# Swaps in a nanobody against methylated-DNA--[protein]-cysteine S-methyltransferase

A helix-borne tryptophan, touched by both CDR1 and CDR3 of the starting nanobody, marks this site on methylated-DNA--[protein]-cysteine S-methyltransferase, a DNA repair protein from Pseudomonadota. All structures here are computed, so every effect on binding is a prediction rather than a measurement.

Target: MSGAKKAGDDPVARWLDAYFHGRWLPLPPLAAARSPFQQRLRAFLWRIPPGATCTYGQLATRMNSAPRAVGQALRANPLPVLVPCHRVVAADGLGGFAAPGHWKRALLAWERRFR

Starting nanobody: QVQLVESGGGLVQPGGSLRLSCVDSRSIISRSLNNWYRQAPGKERELVAALLPNGDTDYADSVKGRFTISRDNAKNTVYLQMRDLKPEDTAVYYCNLFNLLRGEGSPWGQGTQVTVSS

The predicted pose of the binder on its target:
């Protein structure tokens, strides 16, 4: 099966390839957030540096919202890694990110290696 | 409509080894988050191993040092090598992908049964 290779021509693919090689490129253009709440969420998430975390409660307070609403918006994130929902954790652990626990831990460990 | 096929399970004695495979002929796994989960009877499904596009891995504490996740990108296959198996590892094992370029997670496959008993 011949597959289409998009590396080099797709700025999102290029950014992801760089990220997983420990290079922090400027974000490429991304699809518009589907709501003002989602856009505000992205803006707050992009202020969390690689390897750092914020709790759901802290983020909810900053957004003048509730942890459940923030959690649902994070779970609906269509652009994981690019929009770093994995940097938001529960007060007592890692919390969700499409799958419980281990992607967040691995992504955070990776980022901490290249701070 | 991602179709994941898990295989390689079976009955094994404590201390034994098995290698599970997960194949998806329609995906490029090199830009996916790759995972193995398991679900024992009466228990919640749990994530046991994760593999990032850069090759980094992470494991549940209960399997660390005994299980190894890996992949063969040319074959669109993810593996779980299990060593030093214990009765507590008895479960149905599932693989799962999250495609980072498309923002899509895979549906669950049928899984493969691993049974560890004397």
């Amino acid at each position: 099966m011949s597959g289409a290779k998009k590396a080099g021509d797709d700025p999102v693919a290029r950014w992801l390839d760089a990220y997983f090689h420990g290079r922090w490129l400027p974000l490429p253009p991304l699809a518009a957030a589907r709501s003002p709440f989602q856009q505000r969420l992205r803006a707050f998430l992009w202020r969390i540096p690689p390897g750092a975390t914020c709790t759901y409660g802290q983020l909810a307070t900053r957004m003048n919202s509730a942890p459940r609403a923030v959690g649902q918006a994070l779970r609906a994130n269509p652009l994981p890694v690019l929009v770093p929902c994995h940097r938001v954790v529960a007060a007592d652990g890692l919390g969700g990110f499409a799958a419980p626990g281990h992607w967040k831990r691995a992504l955070l460990a990776w980022e901490r290696r290249f701070r | 409509q991602v179709q994941l096929v898990e295989s390689g399970g079976g009955l094994v004695q404590p201390g034994g080894s098995l290698r599970l495979s997960c194949v998806d002929s329609r995906s490029i796994i090199s830009r996916s988050l790759n995972n193995w989960y398991r679900q024992a009877p009466g228990k919640e499904r749990e994530l046991v191993a994760a593999l990032l596009p850069n090759g980094d891995t992470d494991y549940a504490d209960s399997v660390k040092g005994r299980f190894t996740i890996s992949r063969d990108n040319a074959k669109n296959t993810v593996y779980l090598q299990m060593r030093d198996l214990k009765p507590e590892d008895t479960a149905v094992y599932y693989c799962n992908l999250f495609n980072l370029l498309r923002g899509e997670g895979s549906p669950w496959g049928q899984g493969t049964q691993v049974t560890v008993s004397s």

Numbering runs sequentially along each chain, not by an antibody scheme. The tryptophan is target Trp103, initially met by binder Leu33, Asn35 and Phe98. Binder Leu52, Pro53, Asn54 and Leu100 gather around target Phe20, while binder Arg31, Asp56 and Asp58 form salt bridges with target Asp17, Arg113 and Arg105, respectively. Every swap is made in the binder, on the best design so far, called the parent sequence.

## Asp58→Val

Predicted binding under Asp58→Val is severely impaired. Valine cannot replace this CDR2 aspartate's salt bridge to target Arg105. That is a plausible cause, though the design has no reliable pose to inspect.

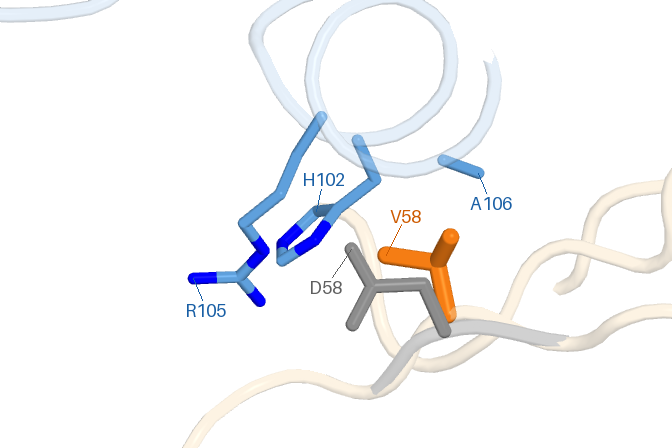
Asp58→Val overlaid on the parent's pose, with the old side chain gray, the new one orange, and target His102, Arg105 and Ala106 blue. Here and below, any dashes link polar atoms that lie close in one sampled model; the text follows the consensus of the predictions, so the two can differ.

## Asp58→Lys

Once Asp58→Lys is in place, binding is expected to fall far below that of the parent sequence. No trustworthy pose emerges, but lysine would presumably bring a repelling positive charge toward target Arg105.

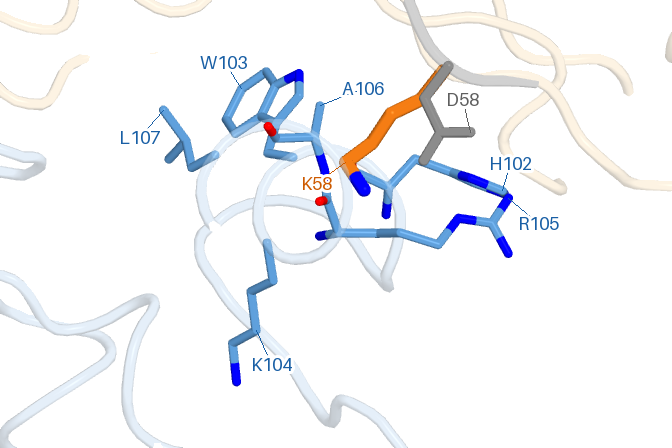
Asp58→Lys overlaid on the parent's pose, with target His102 through Leu107.

## Asp56→Phe, Phe98→Ile, Glu104→Arg and Gly105→Phe

With these four swaps, the binder is expected to bind more tightly. In CDR2, position 56 trades its salt bridge for a ring lying against target Ala109, Trp110 and Arg113. In CDR3, Ile98 keeps target Trp103 but leaves Pro80, the binder's new Phe105 reaches the same tryptophan, and position 104 still has no lasting contact.

Burying more nonpolar surface probably helps, although no single swap can be credited. This design becomes the parent sequence.

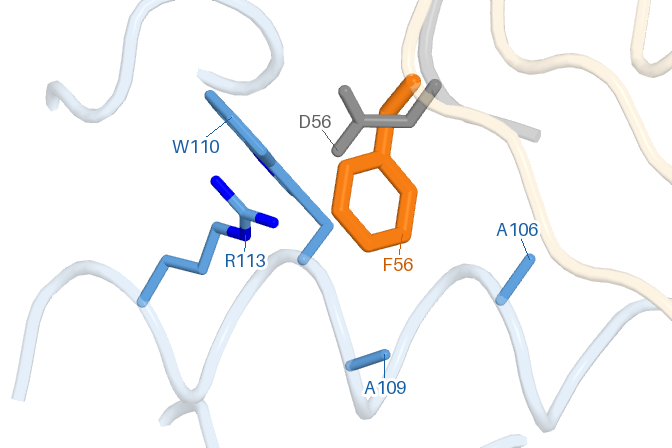
Asp56→Phe with target Ala106, Ala109, Trp110 and Arg113.

## Leu33→Ile

In a word, the prediction for Leu33→Ile is better. This CDR1 residue rests against target Trp103 and Leu107 both before and after, so the contacts do not explain the gain. Branching nearer the backbone may simply fit more snugly. Ile33 joins the parent sequence.

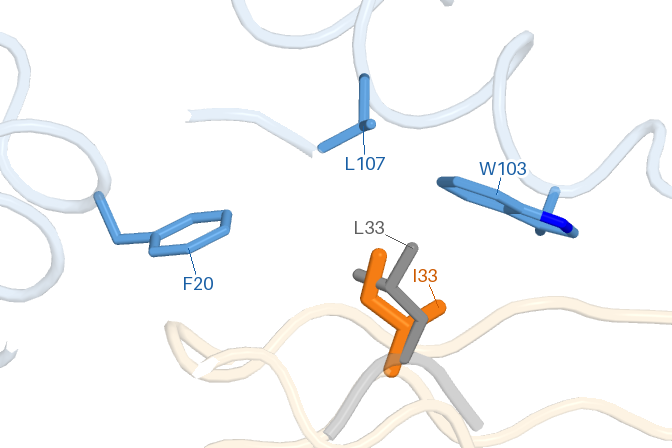
Leu33→Ile with target Phe20, Trp103 and Leu107.

## Asp58→Gln

As modelled, Asp58→Gln likely diminishes binding greatly. Glutamine still touches target Ala106 but loses both the packing and the salt bridge with Arg105, and binder Leu100 slips off target Leu16 and Val81. A neutral amide appears to be no substitute for the charge.

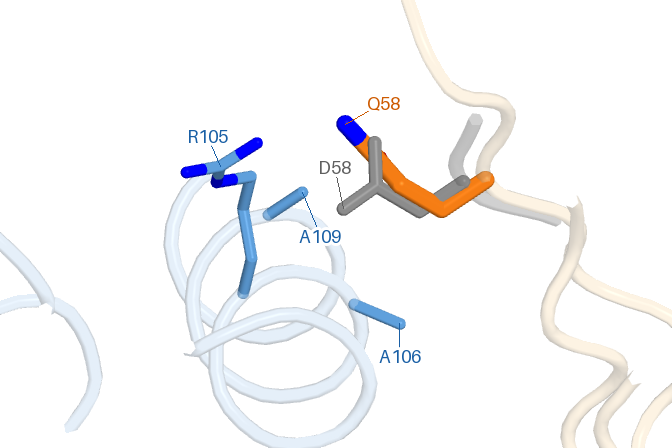
Asp58→Gln with target Arg105, Ala106 and Ala109.

## Phe56→Asp, Asp58→Glu, Ile98→Leu and Phe105→Asn

Computed binding under these swaps is impaired. Binder Asp56 regains its bridge to target Arg113 at the cost of the ring's packing, and binder Asn105 lets go of target Trp103. Binder Glu58 keeps the aspartate's partners and Leu98 adds target Pro80. Lost aromatic cover may contribute, but the effects cannot be separated.

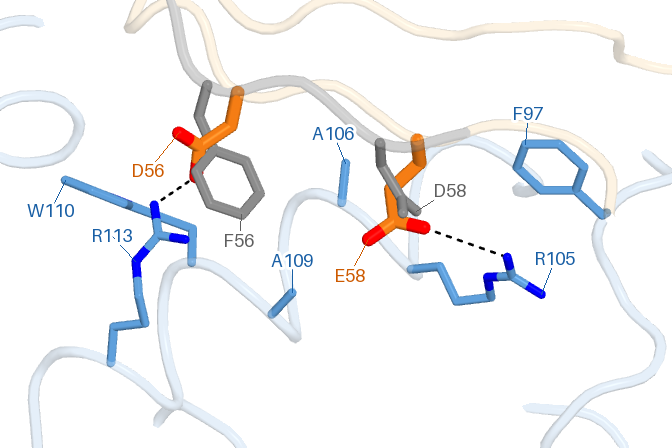
Asp58→Glu and Phe56→Asp with target Arg105, Trp110 and Arg113.

## Arg31→Leu

Once Arg31→Leu is made, binding is expected to stay about level with the parent sequence. This CDR1 position exchanges a salt bridge with target Asp17 for nonpolar contact with target Ala13 and Leu16, apparently an even trade. The parent sequence keeps Arg31.

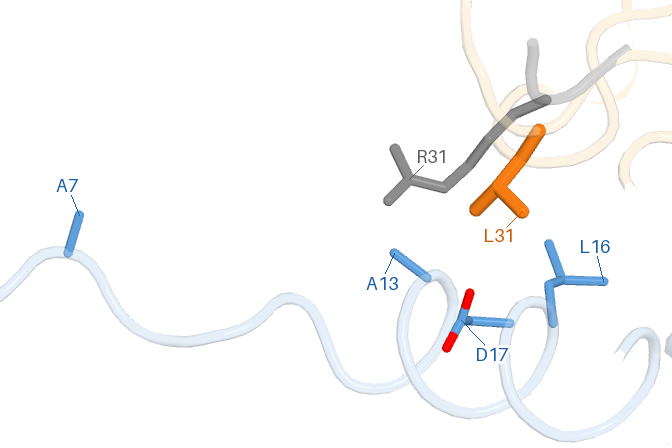
Arg31→Leu with target Ala13, Leu16 and Asp17.

## Arg31→Leu, Leu52→Met, Asp58→Ala and Leu100→Tyr

With this combination, the binder is expected to bind far less tightly, and it cannot be placed with confidence. Losing the acid at 58 is a likely cause, given the earlier single swaps. Binder Leu52 and Leu100, which both lie against target Phe20 in the parent sequence, may also be missed.

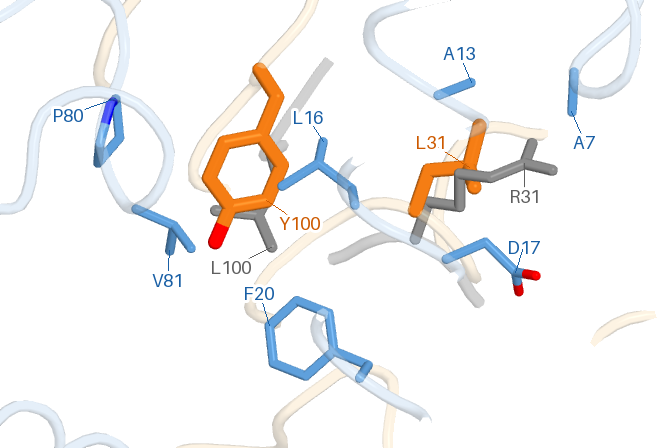
Leu100→Tyr and Arg31→Leu with target Leu16, Asp17, Phe20 and Val81.

## Phe56→Tyr, Tyr59→Asn, Leu100→Tyr and Gly103→Asn

In brief, the prediction for these swaps is much worse. Binder Tyr56 loses target Trp110, binder Tyr100 loses target Pro80 and Val81, and position 59 gives up its backbone hydrogen bond to target Arg105. The added hydroxyls and bulk may suit these nonpolar patches poorly. Contact between binder Asn103 and target Pro78 does not compensate, nor does a new bridge from binder Asp61 to target Arg105.

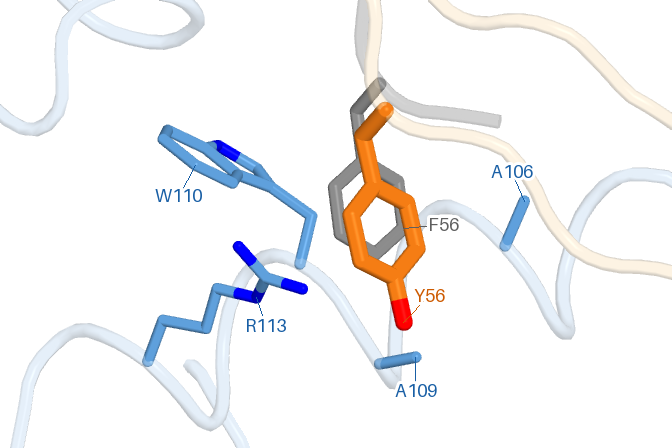
Phe56→Tyr with target Ala106, Ala109, Trp110 and Arg113.

## Ala50→Val, Phe56→Leu, Ile98→Leu and Arg102→Lys

By the model's account, this set likely diminishes binding. Binder Leu56 touches target Ala106 and Trp110 but no longer Ala109 or Arg113, perhaps for lack of the ring's reach. Binder Val50 gains target Trp103, while binder Leu52 loses target Trp110. Binder positions 98 and 102 keep their partners.

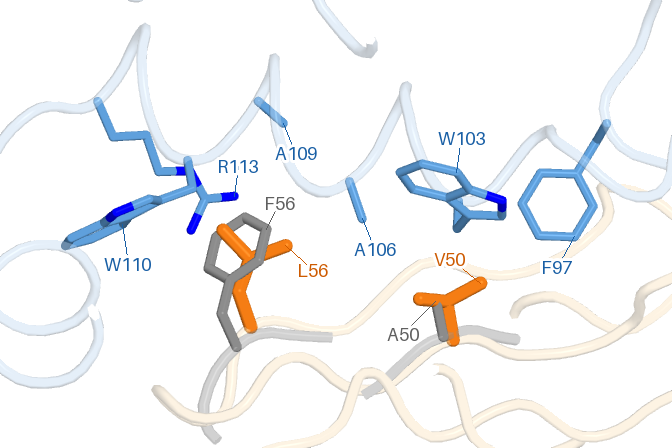
Phe56→Leu and Ala50→Val with target Trp103, Ala106, Trp110 and Arg113.

## Asn54→Phe, Phe56→Leu, Tyr59→Ala and Leu101→Glu

Modelled binding under these swaps is badly impaired, and the pose shifts. Binder Glu101 leaves target Val12 and sits near target Asp10, where the like charges probably repel. Binder Phe54 cannot make asparagine's hydrogen bond to the backbone of target Phe20, and binder Leu56 again misses target Ala109 and Arg113. Binder Ala59 retains its backbone bond.

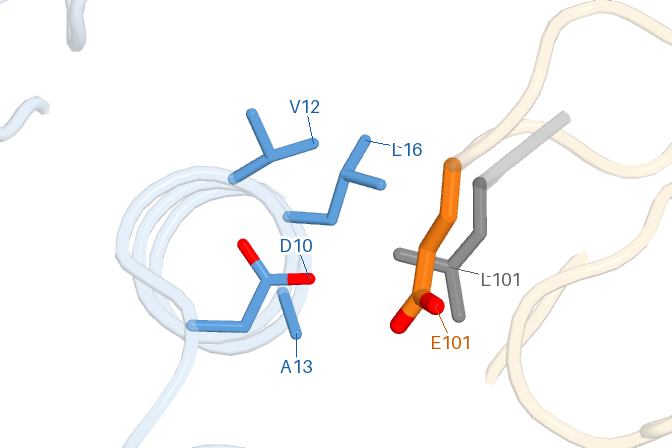
Leu101→Glu with target Asp10, Val12, Ala13 and Leu16.

## Asn35→Trp

Once Asn35→Trp is introduced, binding is expected to roughly match the parent sequence. The CDR1 asparagine only grazes target Trp103, whereas tryptophan settles against it. Binder Asp58 meanwhile loses its packing against target Arg105, though not the salt bridge. The extra bulk brings no evident benefit and is not carried forward.

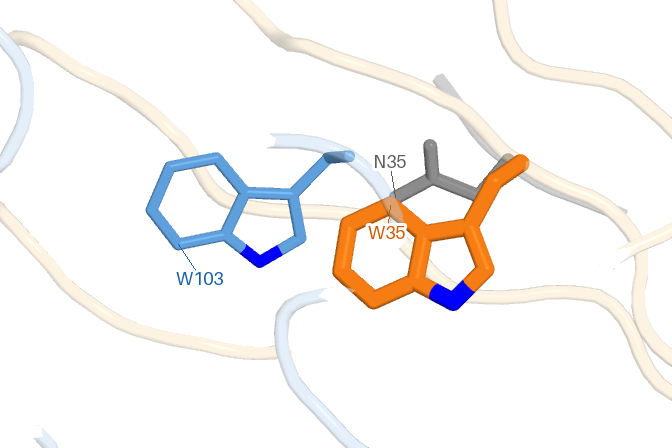
Asn35→Trp with target Trp103.

## Asp58→Glu

With Asp58→Glu alone, the binder is expected to bind less tightly. Glutamate keeps the bridge to target Arg105 but not the packing against it, and binder Arg31 parts from target Asp17. The penalty is smaller than glutamine's, suggesting that charge matters most and that aspartate's shorter length fits better.

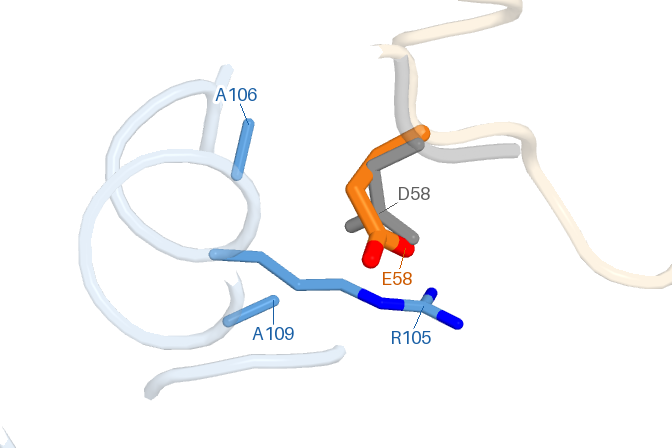
Asp58→Glu with target Arg105, Ala106 and Ala109.

## Asn34→Ala, Phe56→Gly, Ile98→Leu and Arg104→Glu

The computed verdict on these swaps is far worse. Glycine at 56 leaves target Ala109, Trp110 and Arg113 without their aromatic partner, the likeliest source of harm. Binder Leu98 still meets target Trp103. Binder positions 34 and 104 have no stable contact either way, though indirect effects remain possible.

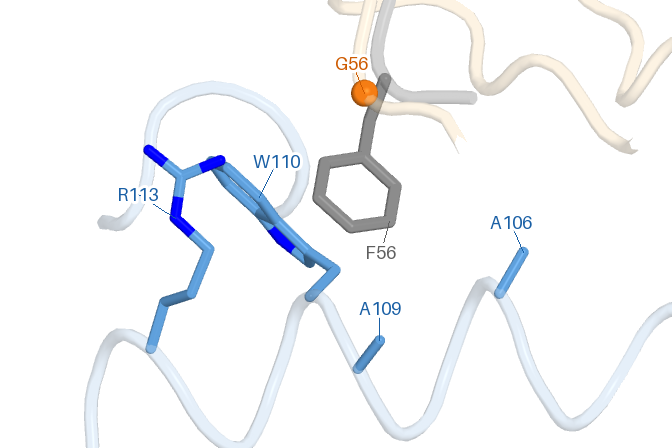
Phe56→Gly with target Ala109, Trp110 and Arg113.

## Arg31→Phe, Ala50→Ile, Tyr59→Gly and Leu100→Ile

From what the model says, these swaps likely diminish binding sharply. Binder Phe31 trades its salt bridge for packing on target Ala13, Leu16 and Asp17, and binder Ile50 presses against target Trp103 and Ala106. However, the binder's Gly59, Ile100 and Phe105 lose target Arg105, Pro80 and Trp103, respectively. These scattered losses seem to outweigh the gains.

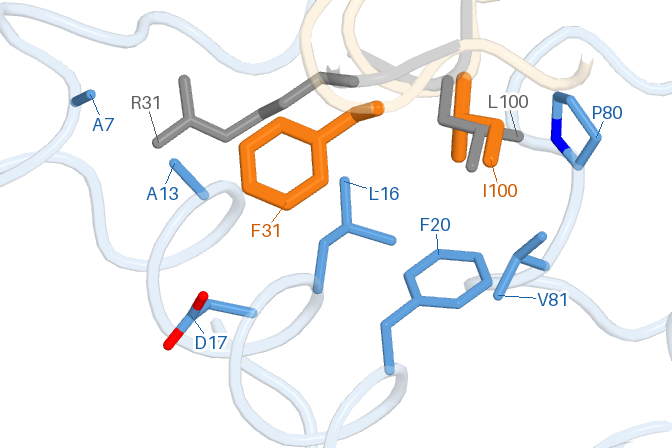
Leu100→Ile and Arg31→Phe with target Leu16, Asp17, Phe20 and Pro80.

## Phe56→Arg, Asp58→Ser, Leu101→Lys and Phe105→Tyr

Predicted binding under this combination is heavily impaired, and there is no dependable pose. Judging from the parent's contacts, serine forfeits the bridge to target Arg105, arginine faces target Arg113, and lysine puts a charge against nonpolar target Val12 and Ala13. Any of these could contribute.

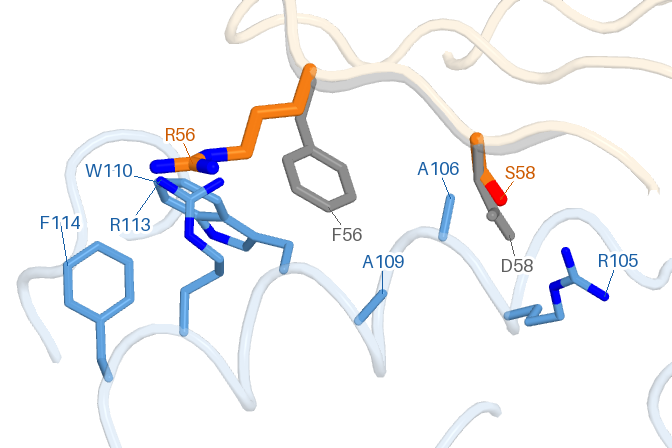
Phe56→Arg and Asp58→Ser overlaid on the parent's pose, with target Arg105, Trp110 and Arg113.

## Tyr59→Phe

Once Tyr59→Phe is made, binding is expected to stay close to that of the parent sequence. This CDR2 residue hydrogen-bonds to target Arg105 through its backbone in both designs, which probably explains why the hydroxyl is dispensable. The parent sequence keeps Tyr59.

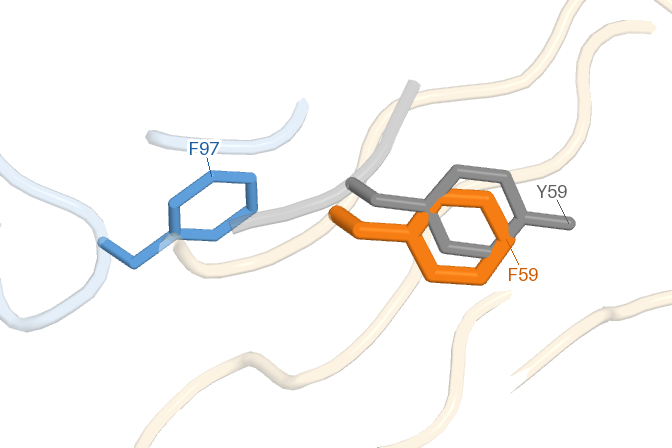
Tyr59→Phe with target Phe97.

## Leu52→Phe, Phe56→Leu, Asp58→Glu and Gly103→Leu

With these swaps, the binder is expected to bind much less tightly. Its placement is too uncertain for contacts to explain why. Glu58 is already unfavorable alone, and a ring at binder position 52 may crowd the space leucine fills among target Phe20, Ala106, Leu107 and Trp110.

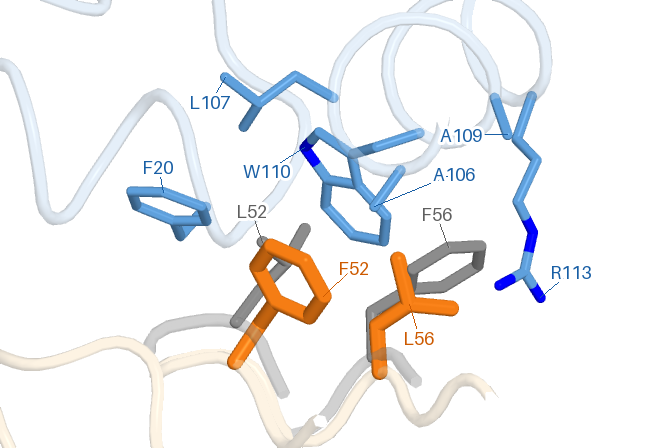
Leu52→Phe and Phe56→Leu with target Phe20, Leu107, Trp110 and Arg113.

## What the target asks of a binder

The best design carries Leu33→Ile, Asp56→Phe, Phe98→Ile, Glu104→Arg and Gly105→Phe. It is predicted to bind far better than the starting nanobody, with moderate confidence in the modelled interface.

Final sequence: QVQLVESGGGLVQPGGSLRLSCVDSRSIISRSINNWYRQAPGKERELVAALLPNGFTDYADSVKGRFTISRDNAKNTVYLQMRDLKPEDTAVYYCNLINLLRGRFSPWGQGTQVTVSS

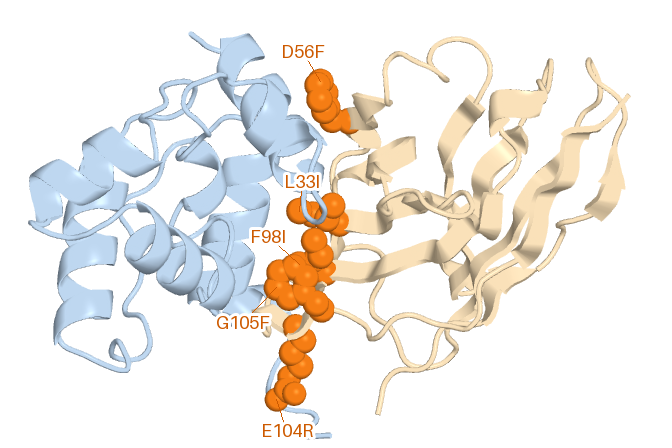
The whole final complex, with the target pale blue, the binder pale orange and side chains that differ from the start as orange spheres.

The predictions most clearly favor aspartate at binder position 58, paired with target Arg105. Glutamate is worse, and every design without an acid there is far worse.

Elsewhere they favor mostly nonpolar side chains. Around target Trp103, binder Ile33 outperforms leucine, while support for binder Ile98 and Phe105 comes only from combined swaps. The same caveat applies to binder Phe56 and Leu52 against target Trp110, binder Asn54 and Leu100 at target Phe20, and binder Leu101 against target Val12 and Ala13. The binder tolerates leucine at 31, tryptophan at 35 and phenylalanine at 59, each without a predicted gain.

Besides keeping Asp58, the predictions more tentatively favor avoiding a smaller or more polar residue at binder position 56, extra bulk at 50, 52 or 100, and a charge at 101.